Designing a minibinder against a peptidase C39 domain

The target is a peptidase C39 domain-containing protein from Oscillatoriales.

Target sequence: MIYNNIEDRNIFLRSVIIEEPNIGPQEELPTLFGAGGRWPVINEIIDPKVIRQQSNLSCGPACAEMLLRECGITNITQVTIENLTGVPTSASEIADALNQLSPASLHRWQGGYLDTSTSLAAFNLLLRTAKPWMAQMKEIGNRIAHMVVVDAFDETGLVLVRDPWEGTSYKMEIDQFLQVWSQIAVF

Starting binder sequence: MSLEEELEEVYEVYLDFLAAAAEKAGGDYDDESAQESFALAYALLDQFLEENGVDVEEFIRERQ

In silico complex, binder last:
């Protein structure tokens, strides 16, 4: 199977002008970590467009509310979604709840592990088809994964993330995102 | 990139998804986990094609 070569070849989805986030190579590591210090992020800010999770276990329902809002459904909250899924919840349970709460003519929700040979292959497919989508993020040392919403790329090729942990938005370098993404998505 | 190039790239990722899932199941295409992965792969391809006005069954048939 020729799967590692796809990662190295970098599939061009759109014409993108990449600007350096730093002026010169003075520091290799970001100085800030998002989602309560879990992974490297860029420009994390409190963002009123982000639904803050209502409890330590409700990242899934909060992300699901954000997905519904992007579809124009603004009267369904994470409370309602959590009543269907419980907490903690899985990607497939979130997708099932979204399909119950929104019409199939609007969108058919799917959730699960994207069992591609590499996480980059799965990411590239989602980037082209789902806007936004939920990502389950891995964290070393925690038994319960965290969920975030991925919006797109910015004009410089950074991944745009809405994080329900503290109601923030931030950017991630693709390679940093792929290191902490479990390949589990809702789309 | 042109739409034709995007369609071919998405199709290649779809085929890679199917192959990886089948390989994990030891080539058992009837394996329950493999079938779930095939369904997810199909759903992703279908969503992309639908956004571009392309019928997924016709698209796949043309490439067999």
């Amino acid at each position: 199977m020729i799967y590692n070569n796809i990662e190295d070849r970098n599939i061009f989805l759109r014409s993108v002008i990449i600007e350096e986030p730093n002026i010169g190579p003075q520091e290799e590591l970001p100085t800030l970590f998002g989602a309560g210090g879990r992974w490297p992020v860029i420009n994390e800010i409190i963002d009123p467009k982000v639904i803050r999770q209502q409890s330590n276990l409700s990242c899934g329902p909060a992300c699901a509310e954000m997905l519904l809002r992007e579809c124009g459904i603004t009267n369904i909250t994470q409370v309602t979604i959590e009543n269907l899924t419980g907490v903690p919840t899985s990607a497939s349970e979130i997708a099932d709840a979204l399909n119950q709460l929104s019409p199939a003519s609007l969108h058919r929700w799917q959730g699960g592990y994207l069992d591609t040979s590499t996480s980059l292959a799965a990411f590239n497919l989602l980037l082209r088809t789902a806007k936004p989508w939920m990502a389950q993020m891995k964290e070393i040392g925690n038994r319960i994964a965290h969920m975030v919403v991925v919006d797109a790329f910015d004009e410089t090729g950074l991944v745009l993330v809405r994080d329900p942990w503290e109601g923030t938005s931030y950017k991630m370098e693709i390679d940093q995102f792929l290191q902490v993404w479990s390949q589990i998505a809702v789309f | 990139m042109s739409l034709e190039e995007e369609l071919e790239e998405v199709y290649e990722v779809y085929l890679d998804f199917l192959a990886a899932a089948a390989e994990k199941a030891g080539g058992d295409y009837d394996d329950e986990s493999a079938q779930e992965s095939f369904a997810l792969a199909y759903a992703l391809l279908d969503q992309f094609l639908e956004e571009n006005g392309v019928d997924v069954e016709e698209f796949i048939r043309e490439r067999q």

Every structure and binding outcome here comes from computation, not experiment.

Round 1. The starting design is the first reference. Its Phe17, in helix 1, packs against target Leu114, Asp115 and Thr116, while Ala43, in helix 2, rests on target Gln110. What do the replacements F17N and A43M do?

Prediction: Binding is expected to diminish. No reliable pose emerges. Losing the ring's nonpolar surface or crowding Gln110 could be responsible.

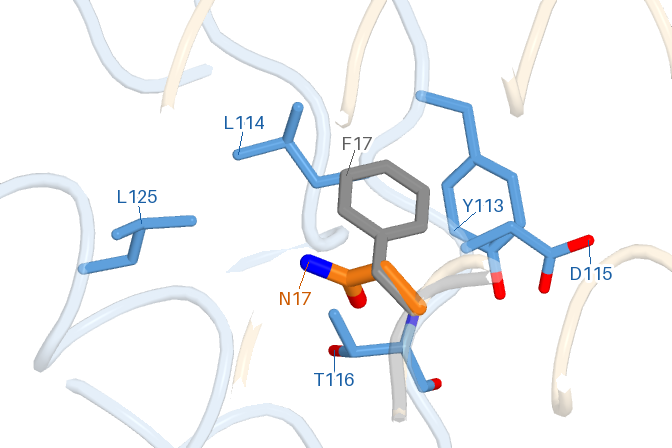
F17N overlaid on the reference pose near target Leu114, Asp115 and Thr116, with the old side chain gray, the new one orange and target residues blue. Throughout, dashed lines are the polar contacts of just the one model drawn; some don't hold up in repeat predictions, and the text doesn't count them.

Round 2. Binder Glu50, in helix 2, forms a salt bridge with target Arg108. What happens when E50M accompanies F17I, at the ring lying on target Leu114?

Prediction: The variant is a poorer predicted binder, with an uncertain placement. Methionine cannot form the salt bridge, and branched isoleucine may fit differently from a flat ring.

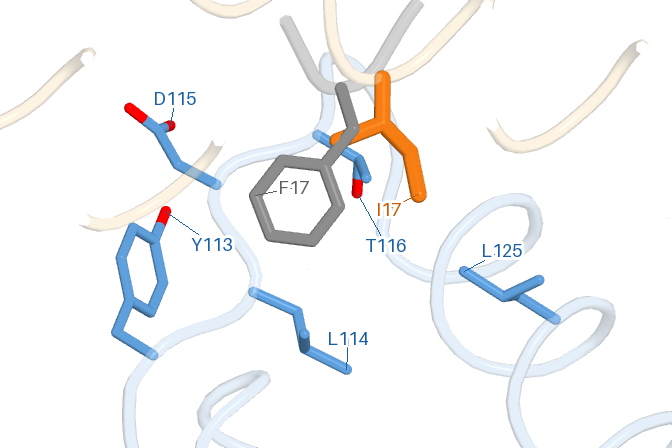
F17I beside target Leu114, Asp115 and Thr116.

Round 3. Binder Glu9, in helix 1, pairs with target Arg128, and Phe17 covers target Leu114. How do E9I and F17N fare?

Prediction: The pair is predicted to be damaging. The pose is unresolved, plausibly because a charge pair and a packing contact are removed together.

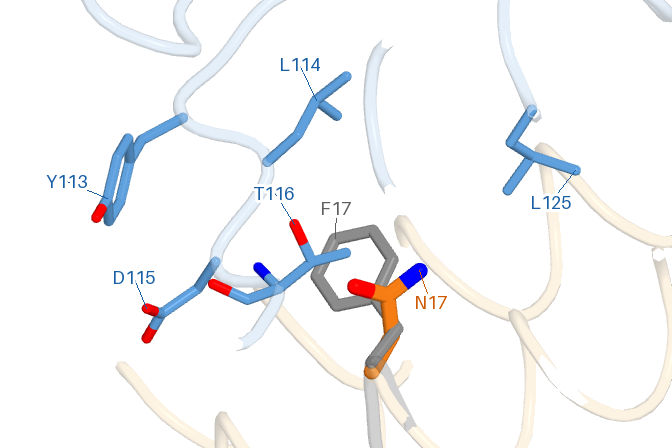
F17N overlaid on the reference pose near target Leu114 and Thr116.

Round 4. Binder Leu44, in helix 2, sits against a hydrophobic patch of target Leu114, Leu125, Leu126 and Phe187. What follows from L44V with E50Q, which neutralizes the partner of target Arg108?

Prediction: This is a predicted loss, without a dependable pose. Valine may be too short for the patch, and glutamine gives up the charge attraction.

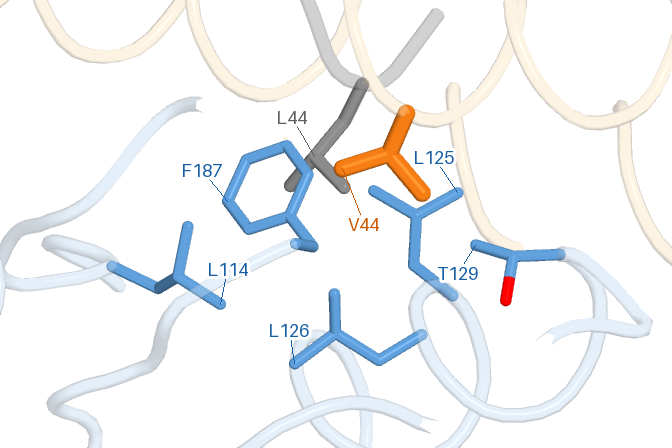
L44V facing target Leu114, Leu125, Leu126 and Phe187.

Round 5. Binder Phe17 and Leu44 both touch target Leu114, while Glu51, in helix 2, only grazes target Arg128 and Thr129. What is the effect of F17I, L44Y and E51Q?

Prediction: They are predicted to diminish binding, and the binder cannot be placed with confidence. Tyrosine may be too bulky or polar for the patch, though its effect is not isolated.

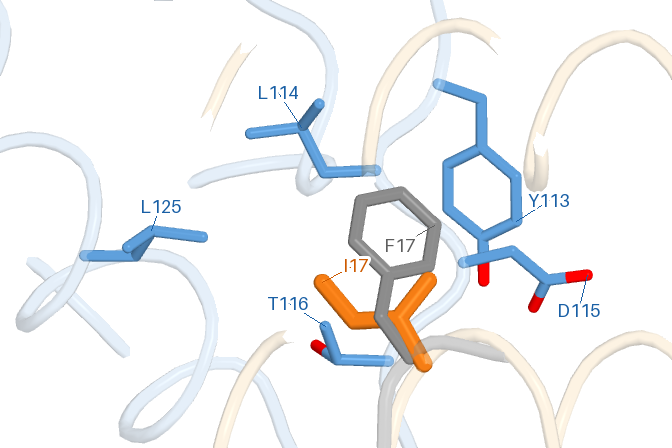
F17I overlaid on the reference pose near target Leu114 and Leu125.

Round 6. Binder Val13, in helix 1, packs on target Ala121 and Leu125, and Leu44 also meets Leu125. How does the design respond to V13I and L44I?

Prediction: It becomes a poorer predicted binder, lacking a settled pose. Both replacements stay hydrophobic, which suggests that shape matters too.

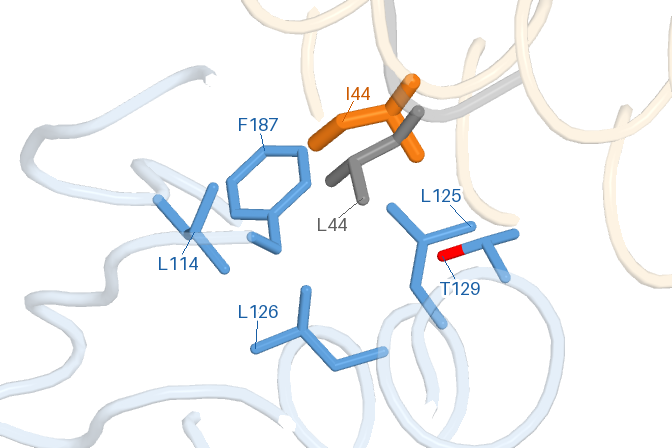
L44I facing target Leu114, Leu125, Leu126 and Phe187.

Round 7. Binder Phe17 and Leu44 share target Leu114, whereas Glu23, in helix 1, has no lasting target contact. What do F17A, E23Y and L44M bring?

Prediction: They bring a predicted loss, and no trustworthy pose. Alanine strips away the ring's packing, but the replacements cannot be judged separately.

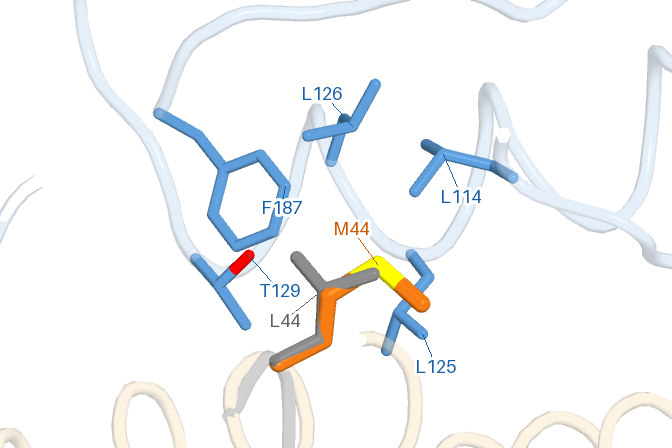
L44M overlaid on the reference pose near target Leu125, Leu126 and Phe187.

Round 8. Binder Gln47, in helix 2, hydrogen-bonds to the backbone of target Arg108 and packs on Phe187. Phe17 lies along target Leu114 to Thr116. What comes of F17S and Q47R?

Prediction: The pair is predicted to boost binding, and this variant becomes the reference. Ser17 hydrogen-bonds to the backbone of target Asp115. Arg47 keeps the glutamine's contacts and adds hydrogen bonds to target His107 and the Phe187 backbone, although binder Asp46 loses its salt bridge with Arg108. Arginine's reach and multiple donors probably suit this site, and serine's bond may offset the missing ring.

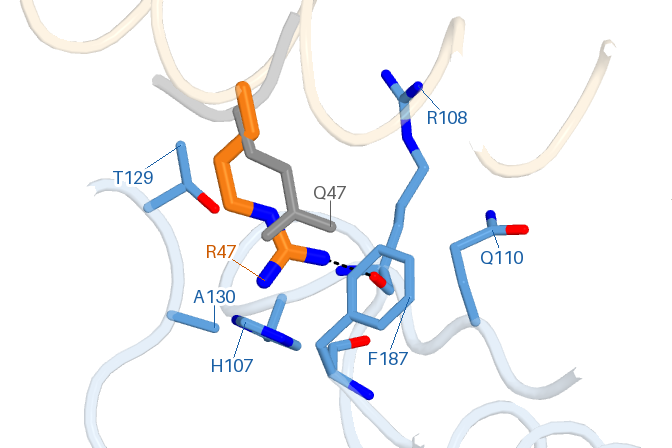
Q47R among target His107, Arg108 and Phe187.

Round 9. Binder Ser17 now bonds to target Asp115, and Arg47 to target His107, Arg108 and Phe187. What do S17F and R47N do?

Prediction: The result is a predicted loss. Phe17 regains its original packing, but Asn47 only brushes His107 and Phe187, and binder Asp16 loses a hydrogen bond to the target Ser117 backbone. Asparagine seems too short to replace arginine.

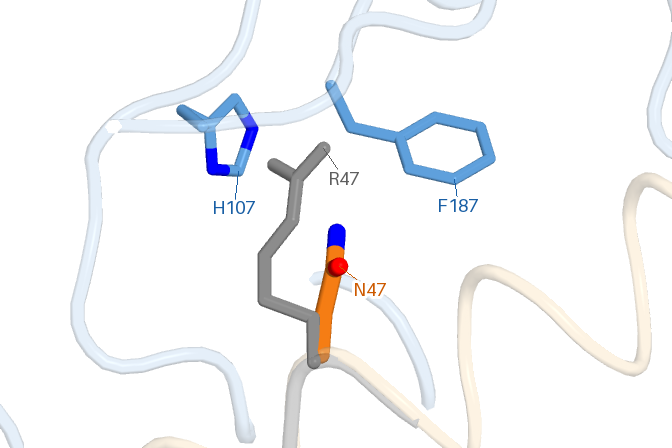
R47N near target His107 and Phe187, with the old binder overlaid on the new pose.

Round 10. Binder Glu6, in helix 1, scarcely reaches target Arg128, while Phe48, in helix 2, packs on Arg128 and Thr129. How do E6D and F48Y fare?

Prediction: They are predicted to be advantageous, and both enter the reference. Asp6 forms a salt bridge with Arg128, Tyr48 keeps the ring's contacts, and binder Val10 moves from target Leu125 to Arg128. The added charge pair is a plausible reason, though neither replacement is tested alone.

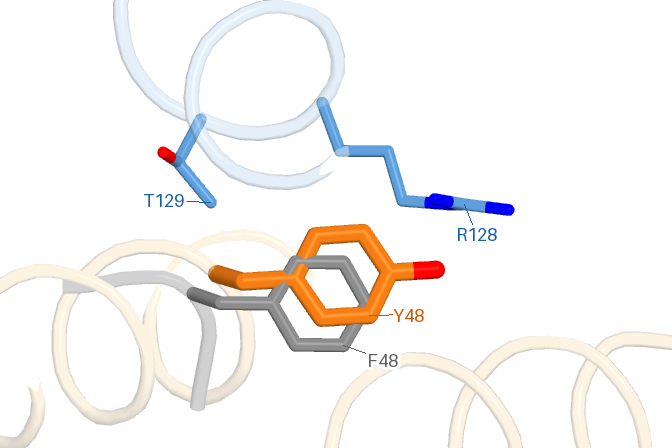
F48Y beside target Arg128 and Thr129.

Round 11. Binder Val10, in helix 1, touches target Arg128, Leu44 fills the hydrophobic patch, and Arg47 bonds to target His107, Arg108 and Phe187. What follows from V10I, L44M and R47N?

Prediction: The variant is a far poorer predicted binder, with no credible pose. Losing arginine's hydrogen bonds probably contributes.

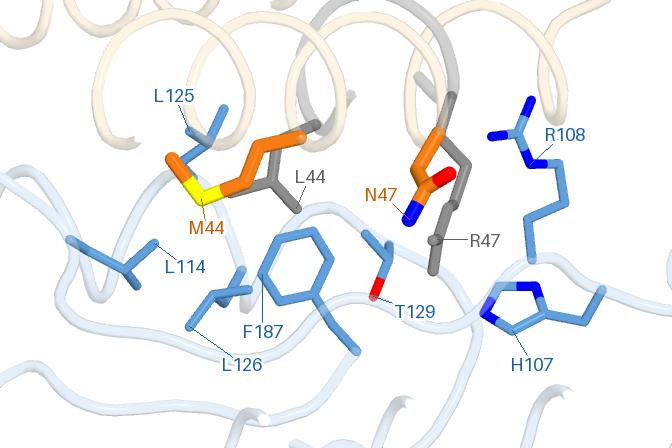
L44M and R47N near target His107, Arg108, Leu125 and Phe187.

Round 12. With binder Val10 still on target Arg128 and Arg47 in its hydrogen-bond network, what do V10I and R47N do by themselves?

Prediction: They are predicted to diminish binding. Ile10 reaches target Leu125 as well as Arg128, but Asn47 makes only glancing contacts, and the extra packing apparently cannot compensate. The previous round's loss was larger, so Met44 seems unhelpful in that combination.

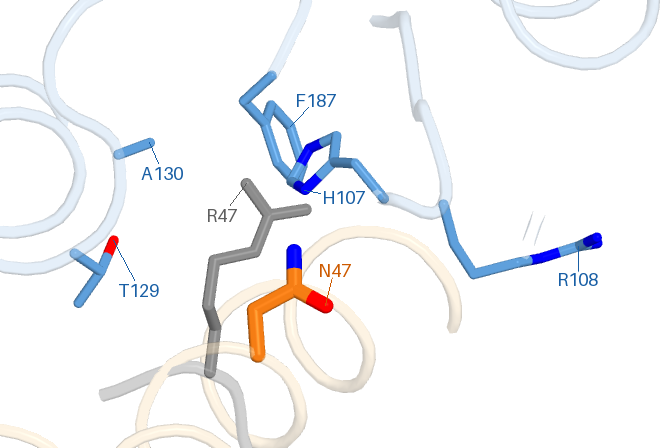
R47N near target His107, Arg108 and Phe187.

Round 13. In helix 1, binder Val10 packs on target Arg128, Asp16 hydrogen-bonds to target Ser117, and Ser17 to target Asp115. What is the effect of V10K, D16Q and S17G?

Prediction: They cause a large predicted loss. The binder moves to another surface, where Lys10 packs on target Trp165 and pairs with Glu166 but lies near the like-charged Arg52. Gln16 and Gly17 hardly touch the target. Repulsion from Arg128 and lost hydrogen bonds may disfavor the original site.

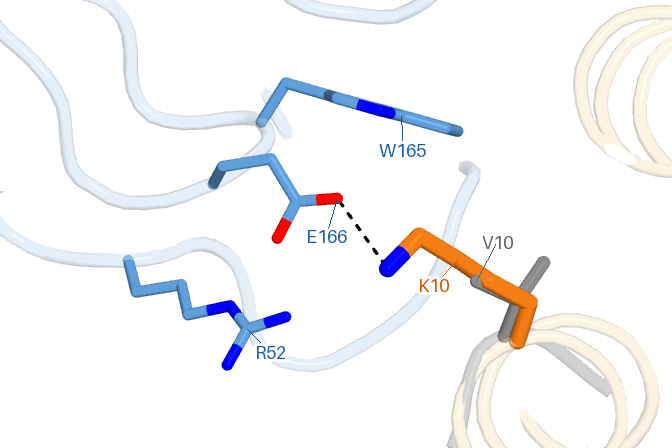
V10K near target Arg52, Trp165 and Glu166, with the old binder overlaid on the new pose.

Round 14. Binder Glu9 pairs with target Arg128, Leu44 occupies the hydrophobic patch, and Glu51 skims target Arg128 and Thr129. How do E9D, L44H and E51S fare?

Prediction: They are predicted to be severely damaging, leaving the pose undetermined. Polar histidine probably suits the patch badly, and the shorter aspartate may reach Arg128 less well.

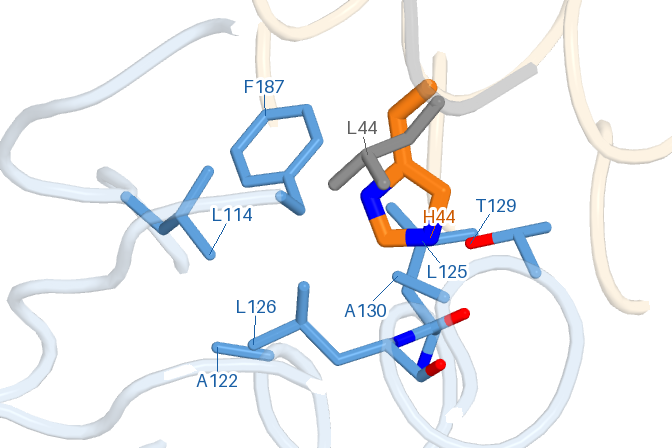
L44H overlaid on the reference pose near target Leu114, Leu125, Leu126 and Phe187.

Round 15. Binder Ser17 bonds to target Asp115, Leu44 lies on the hydrophobic patch, and Leu49, in helix 2, has no steady target contact. What comes of S17F, L44M and L49F?

Prediction: This is a large predicted gain, and all three replacements are kept. The pose shifts. Phe17 now packs on target Leu114, Thr116, Ala122 and Leu125, while Met44 retains leucine's partners. Binder Ala20 takes over from Asp16 in hydrogen-bonding to target Ser117. Phe49 stays off the target, so contacts do not explain any part it plays. Phe17 and Met44 each appeared in predicted losses, so the benefit probably depends on the combination, perhaps including the retained Arg47.

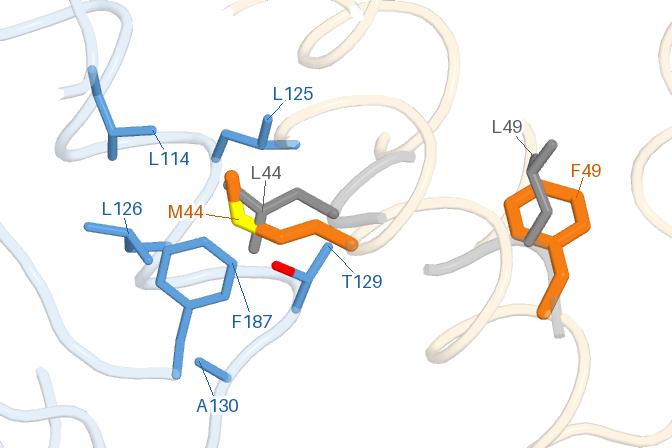
L44M and L49F, shown with target Leu114, Leu125, Leu126 and Phe187.

This variant is the best overall, a far better predicted binder than the start, with a confidently modelled interface. It carries E6D, L44M, Q47R, F48Y and L49F, with Phe17 restored.

Final binder sequence: MSLEEDLEEVYEVYLDFLAAAAEKAGGDYDDESAQESFALAYAMLDRYFEENGVDVEEFIRERQ

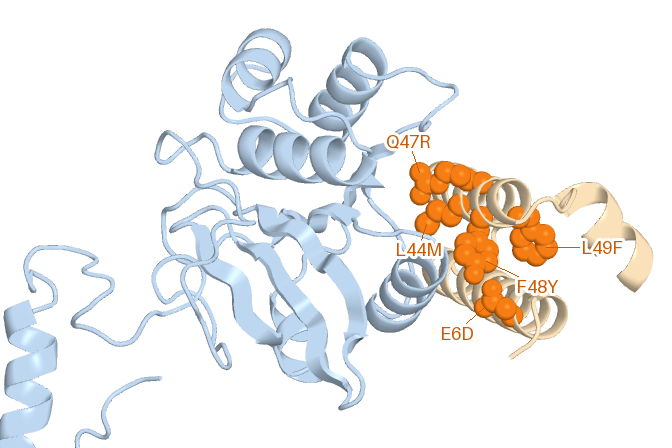
The whole final complex, with the target pale blue, the binder pale orange and side chains that differ from the start as orange spheres.

The predictions favor a nonpolar center over target Leu114, Leu125, Leu126 and Phe187, supplied by binder Val13, Phe17, Leu40 and Met44. Position 44 takes leucine or, in a suitable combination, methionine. Position 17 carries phenylalanine in the best design, though serine serves alongside Arg47.

Around that center, they favor a long hydrogen-bond donor at binder position 47, reaching target His107 and the Arg108 and Phe187 backbones, and an aromatic ring at 48 against target Thr129. Acidic binder residues at 6 and 9 pair with target Arg128, and another at 50 with Arg108. Binder Lys24, Ser33 and Ser37 engage target Asp115, while Ala20 and Glu23 hold Ser117.

The choices to avoid, all seen only in combinations, are asparagine at binder position 47, beta-branched or polar ring side chains at 44, lysine at 10, and removal of the charge at 9 or 50.